Side-chain swaps in a minibinder against BdrN

The target is the bacterial protein BdrN.

Target sequence: MVWLNSNSAGKQNYLELRLNAPKGERILLDFNPLKTSDVPNWEAKWKDWHCYNNPLRIYLQDYEILLPYFKKIYPLVDASDGTLRQELDFCFDNWIEKNDWLKIIDEIENNLEHNLEHVSDSERKFLSDFIKWLKEALKYTTITVVEGNL

Starting binder: SLLEILKILYNLIEKYNDKKLIEKIREIMFEIQKKYGRTLTDEEFDFMSKVSKANKEKLRSFQ

Modelled complex:
């Protein structure tokens, strides 16, 4: 079941993708696919991006592995309101559209194929698992909301 | 102290409906996260999350 019923919104079964983050780390990002609707993005309700059955959770220290690839898509126009954003903000909901996600996937795959010198075997697996989750989510949505908890 | 700064930001968010002010507060919150995020106490984390939530809600109200 890809999408929860609307009366079960927020009762999601989060998948943690974790490598180096300490057990006490509280700062995180939740990757929540947006359920397609007839309303414009700025009218979307909280439940519309809290219905994906298995959203992804990544803690701050492990996001540092993703940071170089996220830098490649910024500055970008936030898909919720059209505002130009300079970088991902842990204090906000970051609405990132499919074409930007595809660029992140392409950059990660290029790194993995060329065995770049700064990526350990465990980091390679982390990146591979991240794009595997992301590719699956992109079958069902054109926007994934990256929700910071600060 | 950081808590005093966060309390000031929270009061500004609650008191004012000036979109430019609320957008500036968002930028300030982001800079605080970049500078202090790795060293927040539990109290600082909790209050920062409270400020961020209020800020996000106020910004959406302008749409």
């Amino acid at each position: 079941m890809v999408w929860l019923n609307s009366n079960s919104a927020g009762k999601q079964n989060y998948l943690e993708l974790r490598l180096n983050a300490p057990k006490g780390e509280r700062i995180l990002l939740d990757f929540n696919p947006l359920k397609t609707s007839d309303v414009p993005n700025w009218e979307a309700k909280w439940k519309d991006w809290h219905c994906y059955n298995n959203p992804l959770r990544i803690y701050l220290q492990d996001y540092e592995i993703l940071l170089p690839y996220f830098k490649k898509i910024y500055p970008l126009v936030d898909a919720s309101d059209g505002t130009l954003r300079q970088e991902l903000d842990f204090c906000f909901d970051n609405w990132i559209e499919k074409n930007d996600w595809l660029k992140i996937i392409d950059e990660i795959e290029n790194n993995l194929e060329h065995n770049l010198e700064h990526v350990s075997d465990s980091e390679r697996k982390f990146l591979s698992d991240f794009i595997k989750w992301l590719k699956e989510a992109l079958k069902y949505t054109t926007i994934t909301v990256v929700e910071g908890n600060l | 102290s950081l808590l005093e700064i966060l309390k000031i930001l929270y009061n500004l968010i609650e008191k004012y409906n000036d979109k430019k002010l609320i957008e500036k507060i968002r930028e300030i919150m982001f800079e605080i996260q970049k500078k202090y995020g790795r060293t927040l106490t539990d109290e600082e984390f909790d209050f920062m999350s409270k400020v961020s939530k209020a800020n996000k809600e106020k910004l959406r109200s302008f749409q």

All structures and binding effects here are model predictions, so experiments might show something different.

1. The binder's Phe30 rests against target Glu87 and Asp89, and its Ser49 hydrogen-bonds to the backbone of target Asn149. Do Phe30Val and Ser49Tyr together tighten or loosen the modelled complex? They loosen it, so the starting design stays. Val30 meets target Cys91 instead, Tyr49 only grazes Asn149, and binder Phe45 loses target Ile27. Valine may be too short to reach the acidic pair, though either swap could be responsible.

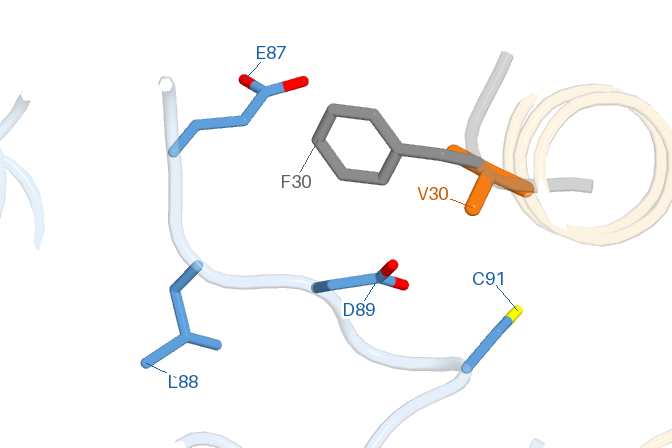
Phe30Val near target Glu87, Asp89 and Cys91, with the old side chain gray, the new one orange and target residues blue. Here and below, any dashes link polar atoms that lie close in one sampled model; only those that persist from model to model count as bonds in the text.

2. Binder Met48 lies against target Leu150, and binder Gln63 against target Trp42. Do Met48Glu and Gln63Met weaken the interaction? Yes, the predicted interaction is far weaker, and both swaps are dropped. The model cannot place the binder reliably, leaving no new contacts to inspect. Putting a charge beside the nonpolar leucine is one plausible cost.

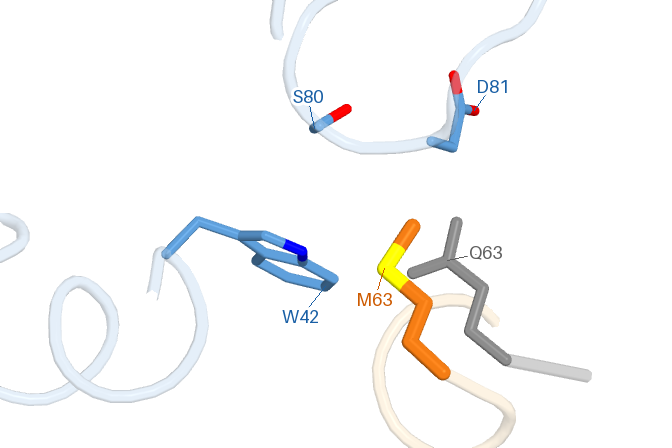
Gln63Met with target Trp42, Ser80 and Asp81.

3. In the binder's third helix, Phe45 touches target Arg26, Ile27 and Leu150, while Leu59 touches target Phe92. What would you expect from Phe45Ala with Leu59Asn? Expect much weaker binding, according to the model, which finds no convincing bound arrangement. Both swaps remove hydrophobic surface that probably helps seat this helix, and neither is kept.

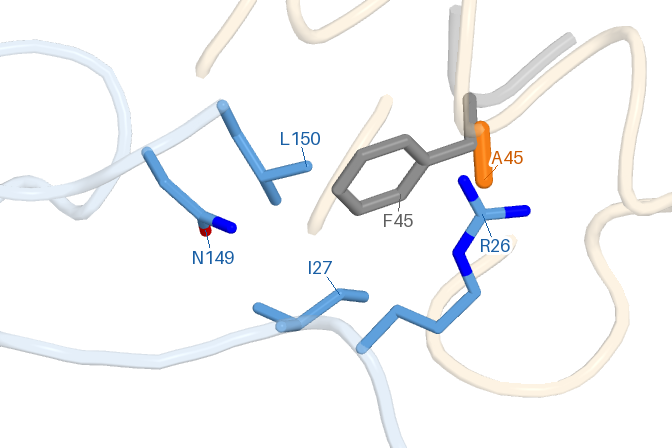
Phe45Ala with target Arg26, Ile27, Asn149 and Leu150.

4. In the binder's second helix, Phe30 still lies against target Glu87 and Asp89. How does Phe30Lys alone alter the interaction? The predicted interaction is enhanced, and this becomes the best design so far. Lys30 keeps both contacts and adds a salt bridge to Glu87. A flexible, positive side chain seems to suit this acidic loop better than an aromatic ring, even though binder Glu31 now sits near the like charge of Glu87.

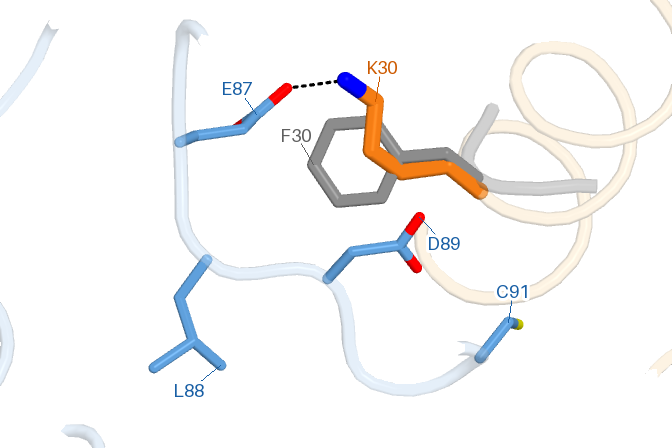
Phe30Lys with target Glu87, Asp89 and Cys91.

5. Binder Lys30 now touches target Asp89 and pairs with target Glu87. With Lys30Arg, does the binder become less sticky? Yes, it is predicted to be less sticky, so lysine stays. Arg30 makes the same contacts, salt bridge included, so they do not explain the difference.

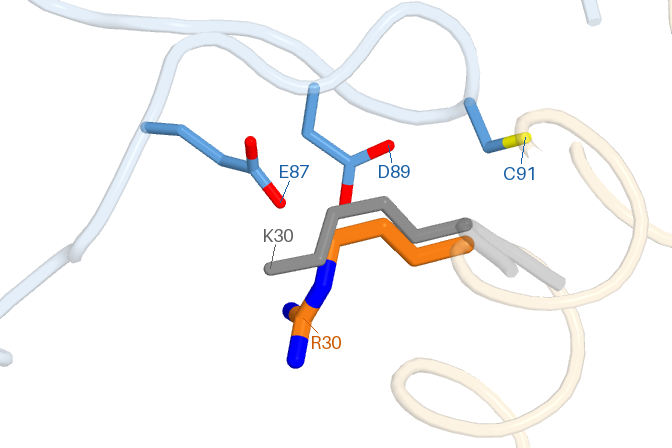
Lys30Arg beside target Glu87, Asp89 and Cys91.

6. The binder's Arg26 forms a salt bridge with target Asp89 and touches target Phe92 and the like-charged Arg85. Its Met29 rests on target Cys91. Would you regret ordering Arg26Gln with Met29Trp? Probably, since predicted binding gets much worse, and the pair is discarded. No dependable bound structure emerges. The lost charge pair, crowding by tryptophan, or both could be the cause.

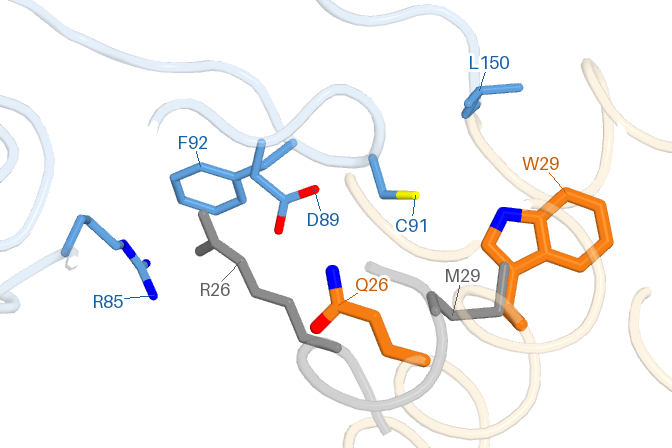
Arg26Gln and Met29Trp with target Arg85, Asp89, Cys91 and Phe92.

7. Arg38, in a binder loop, touches target Leu60 and Gln61 and forms a salt bridge with target Glu64. Binder Met48 touches target Leu150. Do Arg38His and Met48Phe tighten or loosen the modelled complex? They loosen it greatly and are dropped. His38 retains only Leu60, while Phe48 meets both Leu150 and target Cys91. Binder Met29 loses Cys91, and binder Arg26 and Lys30 lose some packing too. The missing salt bridge may matter, or the new phenyl ring may displace the second helix.

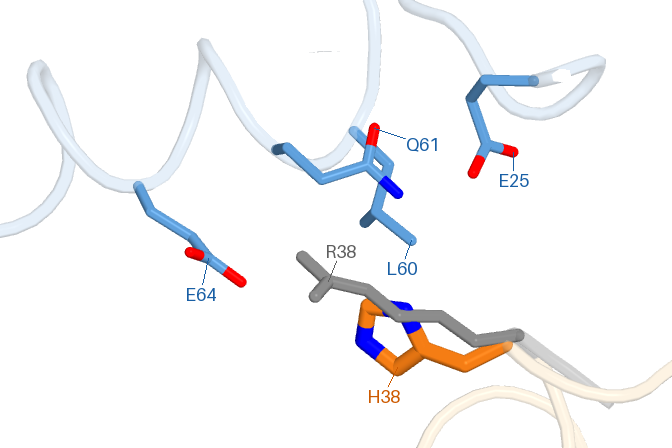
Arg38His with target Glu25, Leu60, Gln61 and Glu64.

8. Binder Phe45 and Met48 share target Leu150, with Phe45 also covering target Arg26 and Ile27. What would you expect from Phe45Asp plus Met48Ile? Expect a large drop in predicted binding, so neither is carried forward. The binder's placement becomes uncertain. Aspartate is probably a poor partner for the nonpolar side chains here, although the branched isoleucine may contribute to the loss.

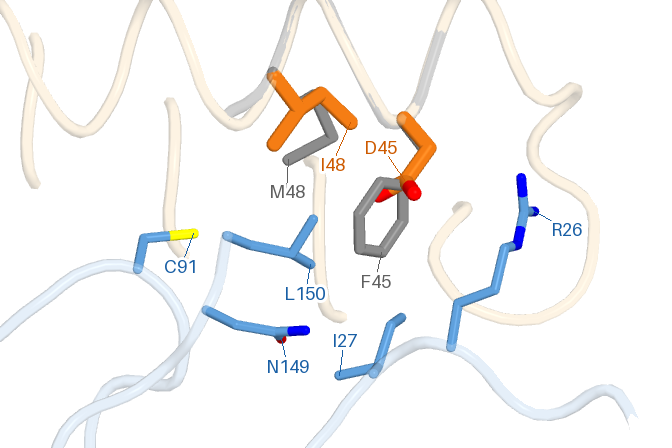
Phe45Asp and Met48Ile laid onto the earlier design's pose, with target Arg26, Ile27, Cys91 and Leu150.

9. How does Phe45Gln alone, replacing the binder's ring against target Arg26, Ile27 and Leu150, alter the interaction? The computed interaction is sharply diminished, and phenylalanine stays. The model again settles on no clear complex. Because this round isolates position 45, it suggests that the ring is an anchor whose packing a polar amide cannot reproduce.

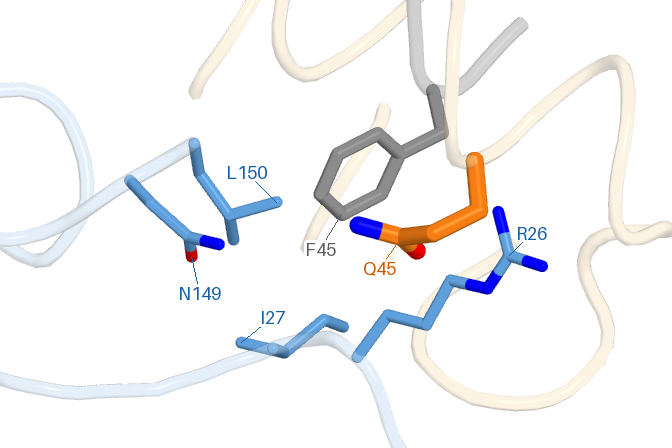
Phe45Gln with target Arg26, Ile27 and Leu150.

10. Binder Arg38 reaches target Leu60, Gln61 and Glu64, and binder Phe45 sits on target Arg26, Ile27 and Leu150. With Arg38Trp and Phe45His, does the binder become less sticky? Yes, far less sticky in the model, and the pair is set aside. There is no trustworthy structure to examine. Tryptophan cannot form the salt bridge to Glu64, and histidine is perhaps too polar to stand in for phenylalanine.

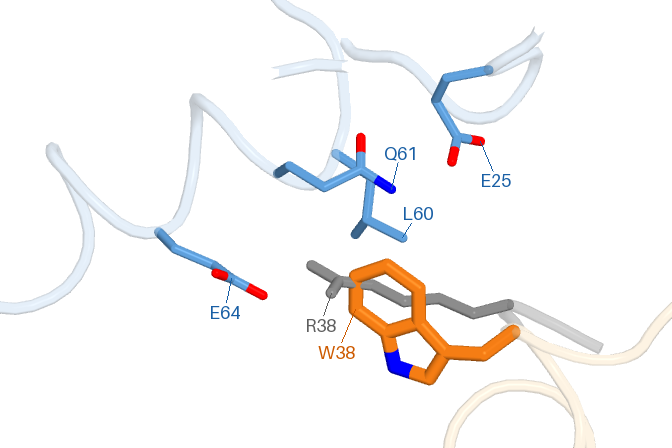
Arg38Trp with target Glu25, Leu60, Gln61 and Glu64.

11. Binder Lys30 contacts target Glu87 and Asp89, while binder Ser52 hydrogen-bonds to the backbone of target Leu150. Is Lys30Arg with Ser52Lys an order you would regret? Probably, as predicted binding falls steeply, and neither swap is kept. The binder has no well-defined position on the target. Lys30Arg alone costs less in round 5, which suggests that a long lysine fits badly in the small serine's place.

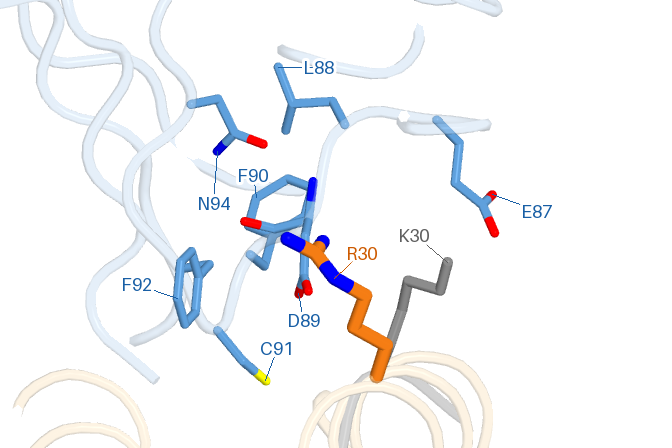
Lys30Arg laid onto the earlier design's pose, near target Glu87, Asp89, Cys91 and Phe92.

12. Binder Gln33 nestles against target Phe90, Cys91 and Leu150. Binder Lys56 touches target Phe92 and forms a salt bridge with target Asp93. Do Gln33Val and Lys56Asn tighten or loosen the modelled complex? They loosen it and are dropped. Val33 reaches only Leu150. Asn56 keeps Phe92 and hydrogen-bonds to the backbone of Cys91, but the salt bridge goes, and binder Leu59 loses Phe92. Both replacements may be too short.

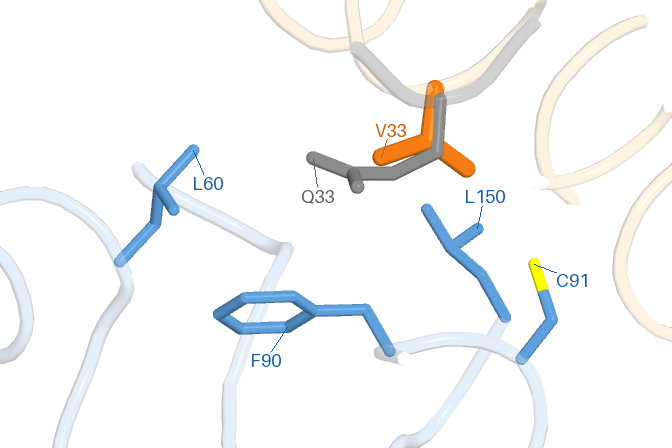
Gln33Val with target Phe90, Cys91 and Leu150.

13. Lys34, in the binder's second helix, forms a salt bridge with target Glu87. Does Lys34Met weaken the interaction? Yes, the predicted interaction weakens, so lysine remains. Met34 hardly reaches Glu87, and binder Phe45 loses target Ile27. Methionine is similar in size but uncharged, so the positive charge is probably what counts here.

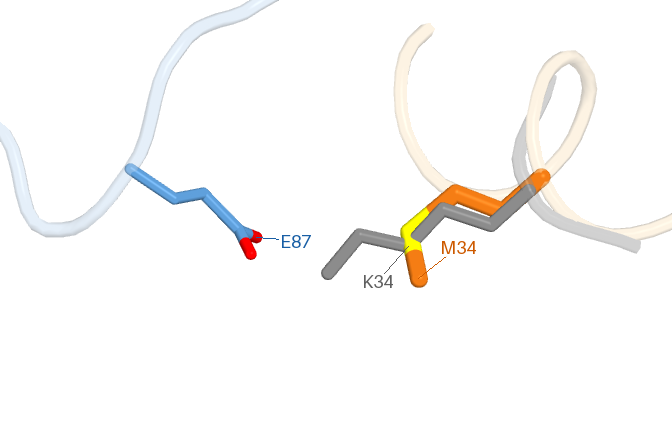
Lys34Met with target Glu87.

14. Binder Gln33 touches target Phe90, Cys91 and Leu150, and in the best design so far Arg60 forms a salt bridge with target Asp93. What would you expect from Gln33Phe with Arg60Tyr? Expect stronger binding, by this prediction, and both swaps join Lys30 in the best design so far. Phe33 lies against target Ile27, Phe90 and Leu150. Tyr60 hydrogen-bonds to Asp93, which binder Lys56 now also presses against. An aromatic ring plausibly suits the hydrophobic patch at position 33, but the two effects cannot be separated.

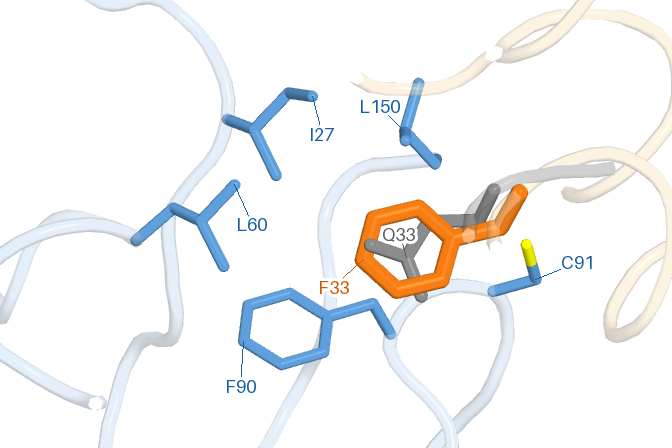
Gln33Phe with target Ile27, Phe90, Cys91 and Leu150.

15. Binder Met29 touches target Cys91, and binder Asp42 forms a salt bridge with target Arg26. How do Met29Glu and Asp42Tyr alter the interaction? The modelled interaction is greatly diminished, and both are discarded. Glu29 scarcely meets Cys91, and Tyr42 leans on target Arg26 without pairing with its charge. Binder Asp46 loses its own bridge to that arginine, and binder Leu40 loses target Leu150. Poorer nonpolar packing and lost charge pairing may both contribute.

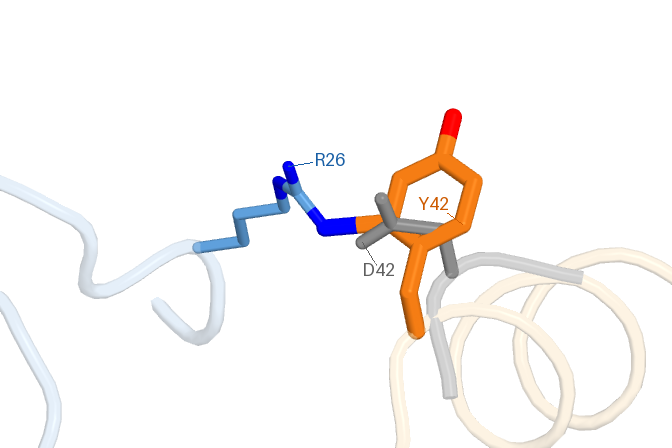
Asp42Tyr with target Arg26.

16. Glu4, in the binder's first helix, has no lasting contact with the target. Would you regret ordering Glu4Ile? Not really, since predicted binding is about the same, though the swap is not kept. Ile4 makes no consistent contact either, which probably explains why the change in chemistry matters so little.

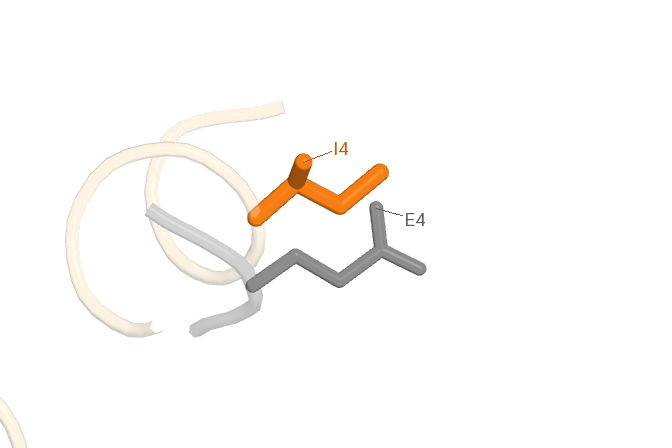
Glu4Ile, with no target residue close enough to be drawn.

17. The binder's Arg26 pairs with target Asp89 and touches target Arg85 and Phe92. Binder Asp46 pairs with the target's own Arg26. Do Arg26Lys and Asp46Tyr tighten or loosen the complex? Neither, as modelled binding is essentially unchanged, and the best design so far stands. Lys26 preserves the Asp89 salt bridge and the Phe92 contact, while Tyr46 finds no steady partner. Binder Leu40 gains a backbone hydrogen bond to target Arg26, and binder Ser52 meets target Cys91. The Asp46 bridge may be dispensable, or these gains may offset its loss.

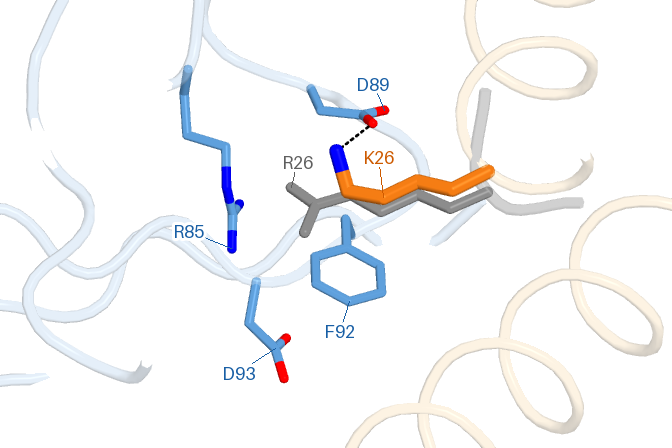
Arg26Lys with target Arg85, Asp89, Phe92 and Asp93.

18. Gly37, in a binder loop, just brushes target Ile27, and binder Ser49 hydrogen-bonds to the backbone of target Asn149. With Gly37Ala and Ser49Ala, does the binder become less sticky? No, it is predicted to become stickier, and both swaps are kept. Ala37 still only brushes Ile27, and Ala49 lightly touches target Asn149 and Leu150. New salt bridges appear elsewhere, from binder Glu27 to target Arg85 and from binder Arg38 to target Glu25. The alanines' own contacts do not explain the gain, but they may steady the binder's backbone.

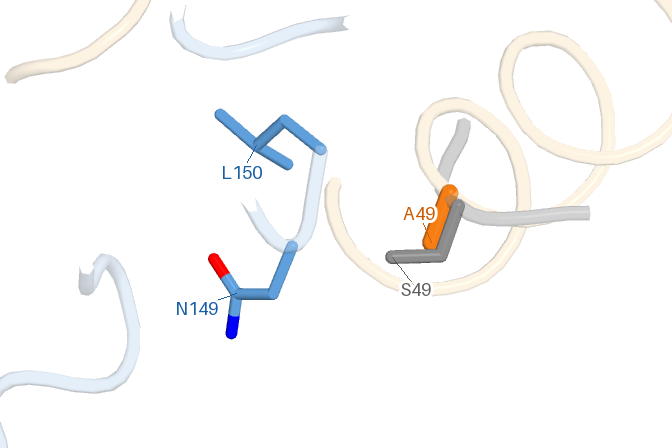
Ser49Ala with target Asn149 and Leu150.

The best design overall carries Phe30Lys, Gln33Phe, Gly37Ala, Ser49Ala and Arg60Tyr. It is predicted to bind far better than the starting design, and its interface is modelled with confidence.

Final binder: SLLEILKILYNLIEKYNDKKLIEKIREIMKEIFKKYARTLTDEEFDFMAKVSKANKEKLYSFQ

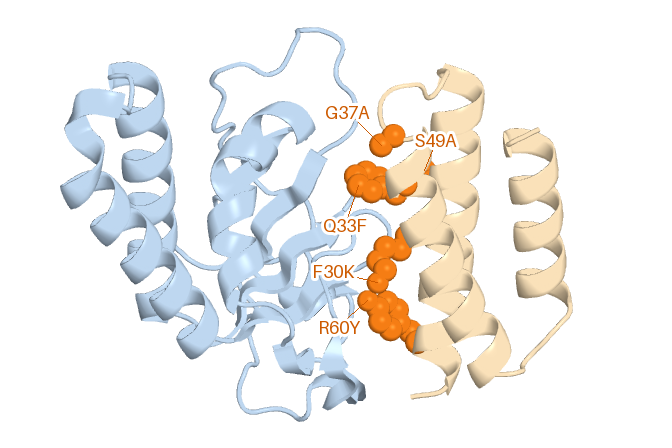
The whole final complex, with the target pale blue, the binder pale orange and side chains that differ from the start as orange spheres.

The predictions favor a binder that covers target Ile27, Phe90, Cys91, Phe92 and Leu150 with hydrophobic side chains. Binder Phe45 has the clearest support, while the case for Met29, Phe33, Met48 and Leu59 rests on paired swaps. Paired swaps also point to small residues at binder positions 37, 49 and 52, and allow tyrosine at 60, which ends up against target Trp49 and Asp93.

Around that patch, the predictions favor complementary charges. Single swaps support lysine at binder positions 30 and 34, facing target Glu87. Less directly, the results favor arginine or lysine at binder position 26 for target Asp89, binder Arg38 for target Glu25 and Glu64, binder Lys56 for target Asp93, and binder Asp42 for target Arg26. On the binder, they argue against small or polar residues at 45, arginine in place of Lys30 and removing the charge at 34, and more tentatively against acids at 29 or 48 and bulky residues at 49 or 52.